Mutations in a minibinder against cytochrome c

The target was cytochrome c from Methylosinus: MRWRVAGFAALCLFVSSVATRGEDADRRVAIVLTAEEKAFVLGQMRLFVESIERIVSSLAAGDRTTAAEAAAARGGKRFQAENVMPATLGAKFPEMWRSFGQPMRKGFDELADGLAQGEPESRALARLGETMRNCVSCHQSYRIIDARD

The starting minibinder was: MSEREEMKARVRRARSEIQKEMKRARKRREERKRELEEDEDDDELLRELEEDDEMYEHLQQVRRNQRAFVRLWLEEEQGDYPDLDDEDEEEDEQ

The two are predicted to dock like this:
């Protein structure tokens, strides 16, 4: 017997410095929306996902007409004419809209116009990529939370 | 199919089309590089090579932006996120 097991009475100070997972490291600006406003925003995000897929698929098929229409459907001209934004939402985040929303929708209009005017596919993809930077920048800057949740 | 499942399917379809087009652009690039070995001063082939490189670069940007968009927004706000681990199947740069 060369080793002995000494019983250590470990005095455990129960103050564990548990880094609580409750501390939010997310530095994005919280956007507080009602359920109706959130439903509208999520519906718009679904339409963007659909339109981006349609643009890419149509360009891959050589169908510039369908690609241009899918881009125009997300453009600012169409969005303004449809006038579907909840009135309460438009006043909440004018900086988000001005900095990212409007440039994004203008980018989709320019993409549609360029495709209709016969610009090369590689240039159309450049416009799509640039337009989508507005999506990324907004999502890196803001997050949505429910009112009272 | 639920609304969430439809959204995931569209994200996967767009990613698949982007990846197919990137592979096509890469294959055209390799063929043009081989043709240039026979005529290094073929200006049309050089221009076509540049166009394929631009196409590939722009497709990469669209793919990155789609992934960032979907990951940051839909995962957090929807509570479910399509598996977009891009390029587990990505061909290595040969």
């Amino acid at each position: 017997m060369r080793w002995r097991v000494a019983g250590f009475a470990a005095l455990c100070l129960f103050v564990s410095s548990v880094a609580t997972r409750g501390e939010d490291a997310d530095r994005r600006v919280a956007i507080v929306l009602t359920a109706e406003e959130k439903a509208f925003v999520l519906g718009q995000m679904r339409l963007f996902v659909e339109s981006i897929e349609r643009i890419v698929s149509s360009l891959a098929a050589g169908d510039r007409t369908t690609a241009a229409e899918a881009a125009a459907a997300r453009g600012g001209k169409r969005f303004q004419a449809e006038n579907v934004m909840p009135a309460t939402l438009g006043a909440k985040f004018p900086e988000m809209w001005r900095s990212f929303g409007q440039p994004m929708r203008k980018g989709f209009d320019e993409l549609a116009d360029g495709l209709a005017q016969g610009e090369p596919e590689s240039r159309a993809l450049a416009r799509l990529g640039e337009t989508m930077r507005n999506c990324v920048s907004c999502h890196q800057s803001y997050r949505i939370i429910d009112a009272r949740d | 199919m639920s609304e969430r499942e439809e959204m995931k399917a569209r994200v996967r379809r767009a990613r698949s089309e982007i990846q197919k087009e990137m592979k096509r652009a890469r294959k055209r690039r390799e063929e043009r590089k081989r043709e240039l070995e026979e005529d290094e001063d073929d200006d049309e082939l050089l221009r076509e090579l540049e166009e394929d490189d631009e196409m590939y670069e722009h497709l990469q940007q669209v793919r990155r932006n789609q992934r960032a968009f979907v990951r940051l927004w839909l995962e957090e706000e929807q509570g479910d996120y399509p598996d977009l681990d891009d390029e587990d199947e990505e061909e290595d740069e040969q």

All structures and binding outcomes described here were predicted by computation, not measured.

The first variant, M55N/N65W, was predicted to bind far worse than the starting design. In the binder's second helix, M55 had rested on target E121, S122 and L125, while N65 had hydrogen-bonded to the backbone of target G129 and lain against M132 and V136. The variant could not be placed reliably on the target. Tryptophan may have been too large for so close an approach to the backbone, though its effect could not be separated from that of M55N.

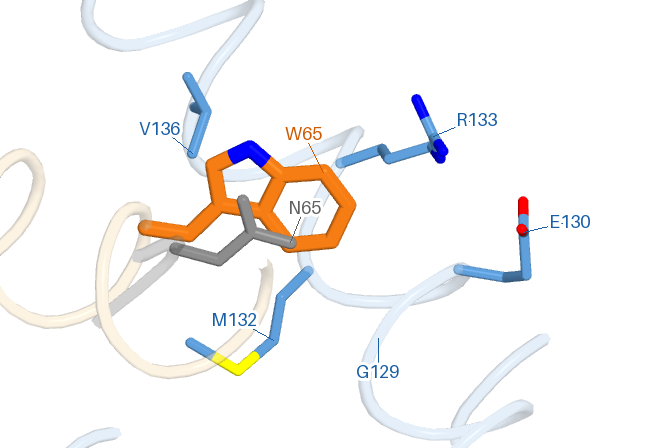
N65W near target G129, M132 and V136, with the old side chain in gray, the new one in orange and target residues in blue. Only one of the repeated predictions is pictured each time, with dashes for its possible hydrogen bonds; the discussion ignores those that don't recur across predictions.

With R10Q/E17M, in the first helix, computed binding went down relative to the start. Binder R10 had touched target E50 and formed a salt bridge with E53, whereas the glutamine lay against target R46. Binder M17 kept the contact with target S57 and reached E53, but binder R13 lost its own bridge to E53. Leaving that acidic residue without its positive partners was a plausible cost.

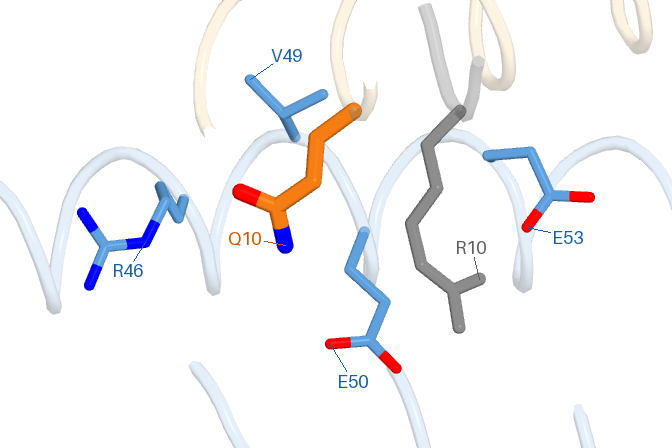
R10Q with target R46, V49, E50 and E53.

I18E/E76Y sent computed binding sharply down. Binder I18 had made a hydrophobic contact with target V56, and binder E76 a salt bridge with target R28. No dependable model of the new complex emerged, but either mutation could have hurt, since one put a charge where a nonpolar surface had been covered and the other removed half of an ion pair.

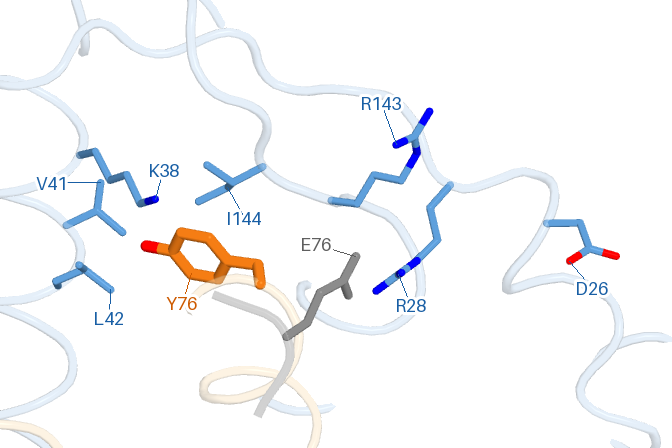
E76Y among target residues including D26, R28, L42 and I144.

E3Y/E76D was predicted to bind about as well as the start, which remained the running best. At binder position 3, tyrosine gave up the salt bridge to target R46 but stayed against that residue, and also touched target L42 and hydrogen-bonded to its backbone. The shorter acid at binder position 76 still paired with target R28. The exchange appeared roughly even.

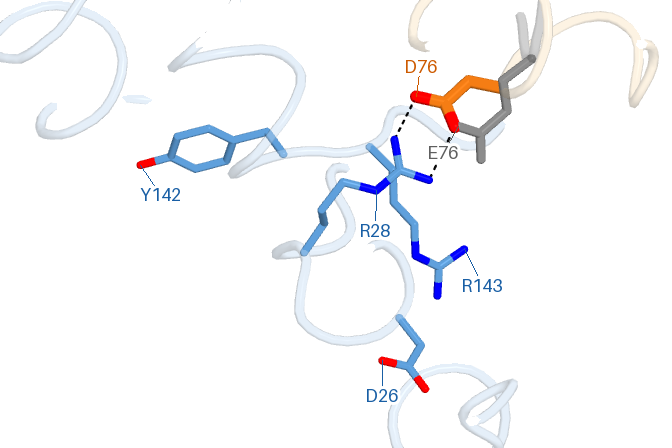
E76D with target D26, R28, Y142 and R143.

Next came N65R/F69Y, which was predicted to bind worse. Binder R65 preserved the hydrogen bond to the backbone of target G129 but brought its positive charge close to target R133. Binder Y69 still met target M45, C135 and H139, yet lost the phenylalanine's contact with V49. Charge repulsion, a hydroxyl in a largely nonpolar site, or both may have been responsible.

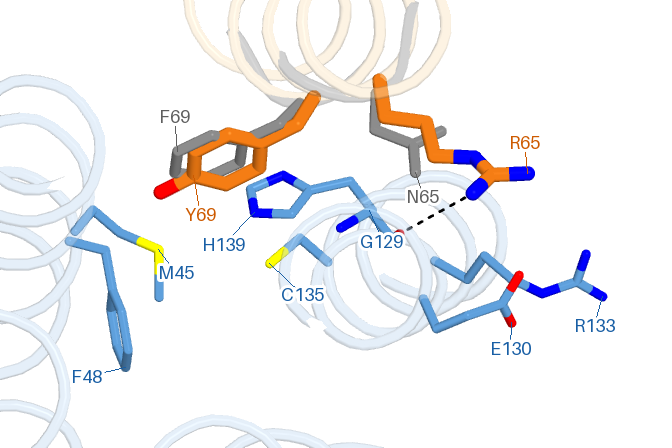
N65R and F69Y with target M45, F48, G129, R133, C135 and H139.

Computed binding also went down for E21D/A68V. Shortening binder E21 removed its contact with target A60 while leaving a negative charge near target E121. Valine at binder position 68 touched target V136 just as alanine had, and binder R13 no longer lay closely against target E53. The aspartate perhaps kept the drawback of glutamate without its benefit, although the valine's extra bulk could also have mattered.

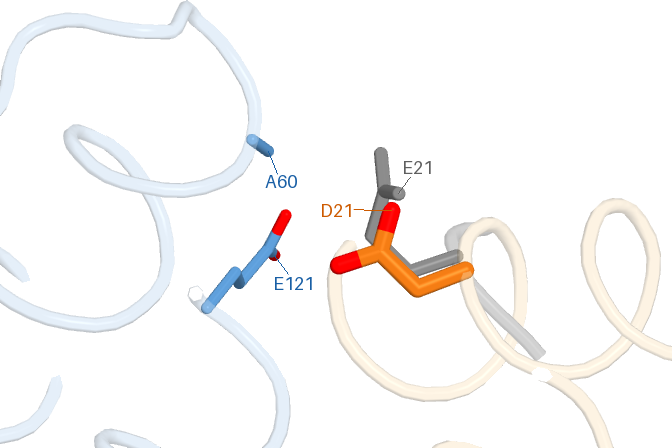
E21D beside target A60 and E121.

Q61D/E77D left computed binding essentially unchanged, so the starting design stayed in place. Binder position 61 traded its contact with target G129 for a salt bridge to R133. Nearby, binder N65 also came against target R133 but lost its hydrogen bond to the G129 backbone, which may have cancelled the gain. Either acid at binder position 77 only grazed target L42.

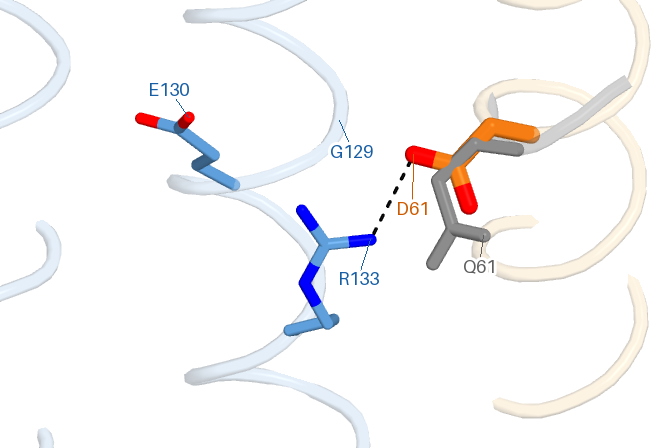
Q61D with target G129, E130 and R133.

R10K/L72G was predicted to bind far better and became the running best. Binder K10 lay against target E50 and E53 without the arginine's salt bridge, and binder G72 hardly reached target H139, which the leucine had covered. The new contacts arose elsewhere: binder F69 reached target F48, binder E76 settled on target I144, and binder E75 took over from E76 as the partner of target R28. Binder E3 retained only its salt bridge to target R46. Removing the leucine may have let the second helix seat more favorably, but neither mutation was tested alone.

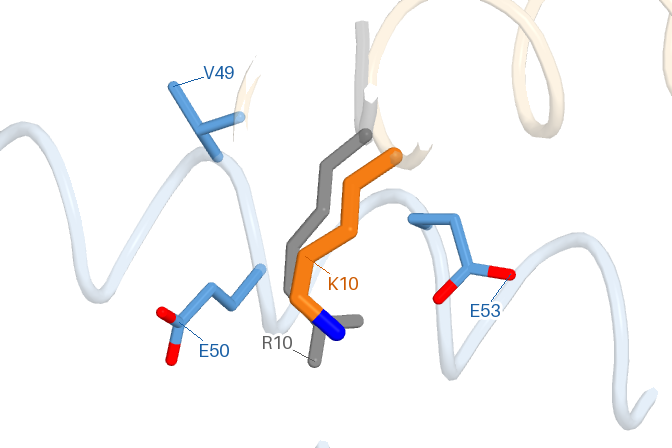
R10K with target V49, E50 and E53.

On this new background, R13K/Q61M produced a large drop in computed binding. Binder K13 kept both the packing and the salt bridge that arginine had made with target E53, and binder M61 stayed on target G129 while adding A126. These contacts did not explain the loss.

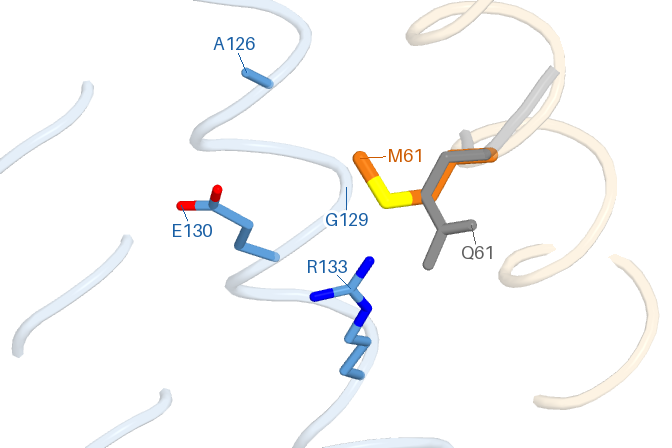
Q61M with target A126, G129, E130 and R133.

For R13N/Q66E, computed binding stayed level with the running best. Binder N13 replaced the salt bridge to target E53 with hydrogen bonds to E53 and S57, and binder E66 leaned on target M132 as the glutamine had. A neutral hydrogen-bonding side chain thus seemed able to stand in for the charge at position 13.

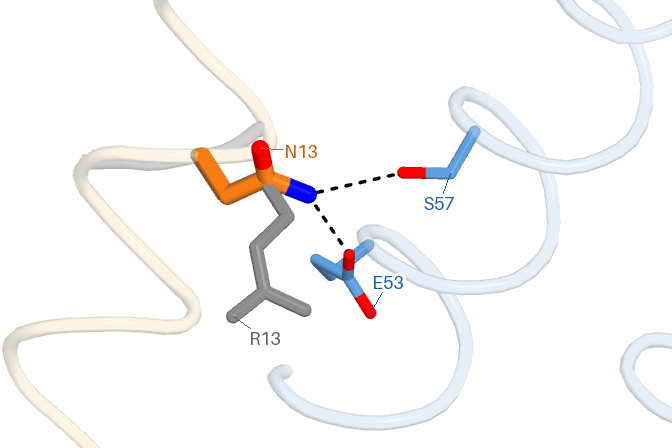
R13N beside target E53 and S57.

E3Y/M55Q likewise made no appreciable difference to predicted binding. Binder Y3 rested against target R46 in place of the salt bridge, while binder Q55 kept the contact with target L125 and let go of E121 and S122. Neither the charge at position 3 nor the methionine's wider footprint appeared essential.

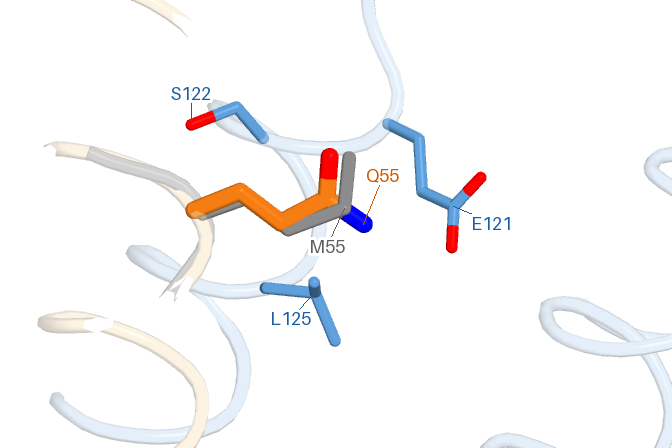
M55Q with target E121, S122 and L125.

The H58W/W73I variant was predicted to bind far worse. In the running best, binder H58 sat on target S122, L125 and A126, and binder W73 spread across target M45, R46 and V49. The variant's position on the target was too uncertain to read contacts from. A larger ring at 58 might have crowded the target helix, and isoleucine at 73 might have left uncovered much of the surface that the broad indole had spanned.

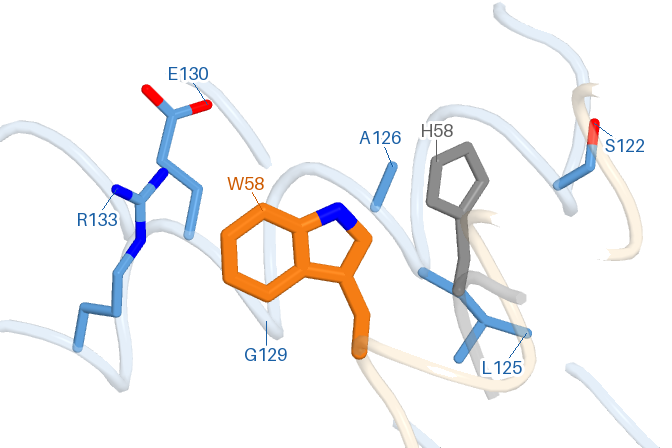
H58W among target residues including S122, L125, A126 and G129.

M7Q/E21Q lowered computed binding. Binder M7 had stretched over target R46, V49 and E50, but glutamine there touched only R46. Binder Q21 stayed on target A60 and removed the like charge near E121, and binder E17 gained a contact with target V56. Since those latter changes looked benign, the loss of methionine's nonpolar packing was the likelier cause.

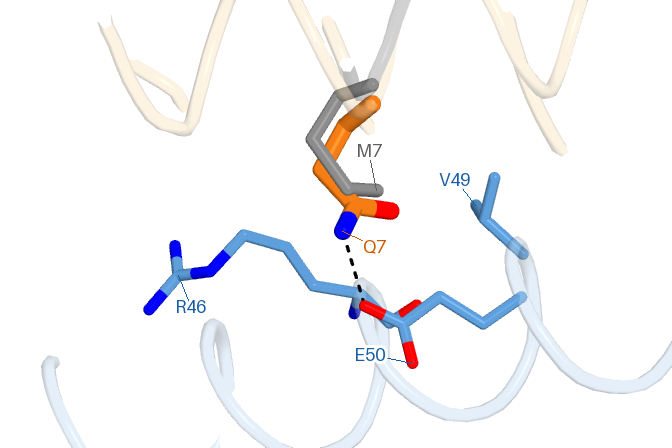
M7Q with target R46, V49 and E50.

With the charge reversals E21K/E54R, computed binding held about steady. Binder K21 formed a salt bridge with target E121 and lay along L59 and A60, while binder E17 shifted from target S57 to V56. Binder E54 had only brushed target S122, and its arginine replacement found no lasting partner. Turning a repulsion into an ion pair brought no evident gain in this pairing, perhaps because charged groups must give up favorable contact with water in order to pair.

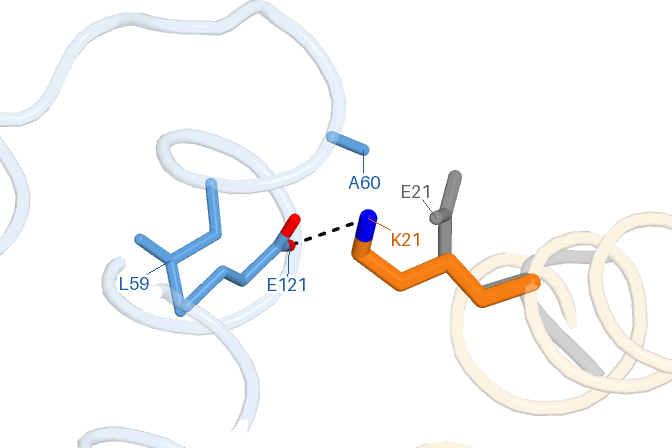
E21K with target L59, A60 and E121.

K10R/M55Y, which restored the original arginine, was predicted to bind much like the running best. Binder R10 bridged to target E50 and E53 but also approached the positive target R54. Binder Y55 touched target S122 and L125, and binder H58 gained hydrogen bonds to S122. Among other shifts, binder E21 moved off target A60 and binder F69 off target M45. The result hinted that the earlier gain owed more to L72G than to the lysine, although the accompanying tyrosine left that uncertain.

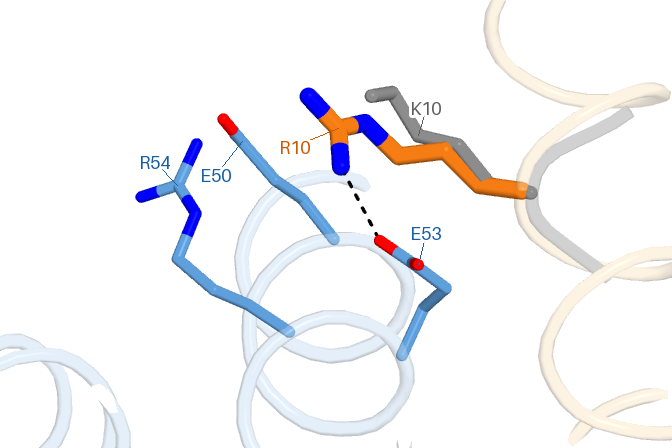
K10R with target E50, E53 and R54.

Computed binding went up with E21L/M55S, and both mutations joined R10K/L72G in the running best. Binder L21 lay against target L59 and A60, offering a nonpolar side chain to a nonpolar patch and removing the acid near target E121. The small binder S55 touched only target S122. Along the binder's first helix, E17 reached target V56, R24 hydrogen-bonded to the backbone of target A60, and the binder's own R28 formed a salt bridge with target E121. The leucine, the room freed by the serine, or both may have allowed this stretch to engage.

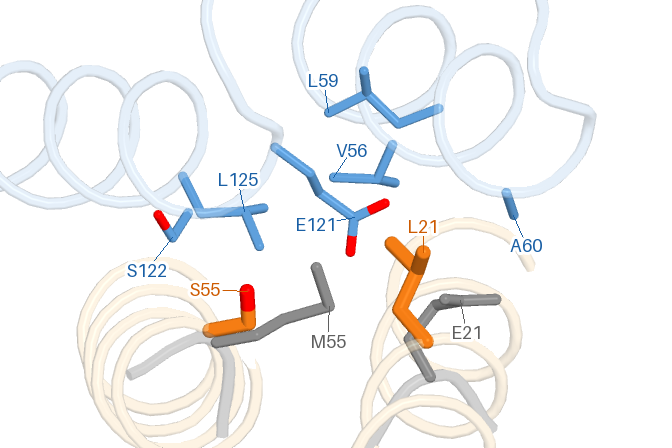
E21L and M55S with target V56, L59, A60, E121, S122 and L125.

Adding H58N/E77A left computed binding about where it was, and these mutations were not kept. Binder N58 held the histidine's contacts with target L125 and A126 and added a hydrogen bond to the S122 backbone. Binder A77 lost the glutamate's salt bridge to target R46 and most of its contact with L42. Either these changes offset each other or neither mattered much.

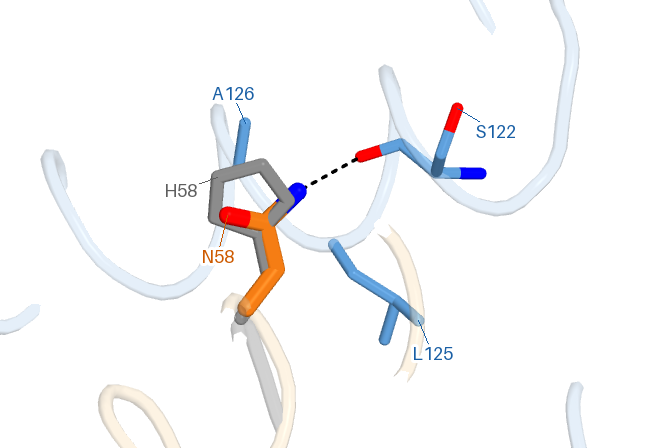
H58N with target S122, L125 and A126.

The best design overall, predicted to bind far better than the start, carried R10K/E21L/M55S/L72G: MSEREEMKAKVRRARSEIQKLMKRARKRREERKRELEEDEDDDELLRELEEDDESYEHLQQVRRNQRAFVRGWLEEEQGDYPDLDDEDEEEDEQ

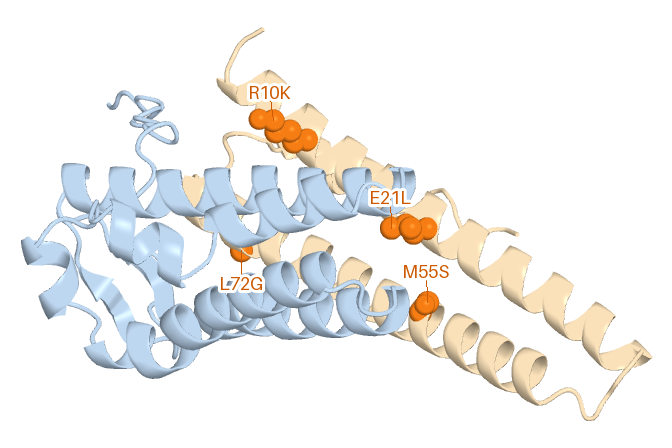
The whole final complex, with the target in pale blue, the binder in pale orange and the side chains of R10K/E21L/M55S/L72G as orange spheres.

Taken together, the predictions favored a binder that covered the target's nonpolar helical surfaces with a pair of helices. On the binder's first helix, that meant hydrophobic side chains at 7, 18 and 21, facing target V49, V56 and the L59 and A60 patch respectively. On the second, binder L59 and V62 met target L125 and L128, and the aromatic F69 and W73 covered the region around target M45 and V49, with F69 extending to F48, I52, C135 and H139. The best design had small residues at binder positions 55 and 72, although 55 also tolerated glutamine and tyrosine.

Around this core, the predictions favored lysine or arginine at binder position 10, facing target E50 and E53, and arginine or asparagine at 13. They also favored a compact asparagine at 65 against the backbone of target G129, histidine or asparagine at 58, and an acid at 75 or 76 within reach of target R28. Binder positions 3 and 77 were forgiving, and extra salt bridges did not reliably raise computed binding. Because mutations came in pairs, the things to avoid remained inferences: bulky side chains at binder positions 58 and 65, polar replacements at 7 and 18, an acid at 21, glutamine at 10, tyrosine at 69, a smaller aliphatic residue at 73, and the unexplained R13K/Q61M combination.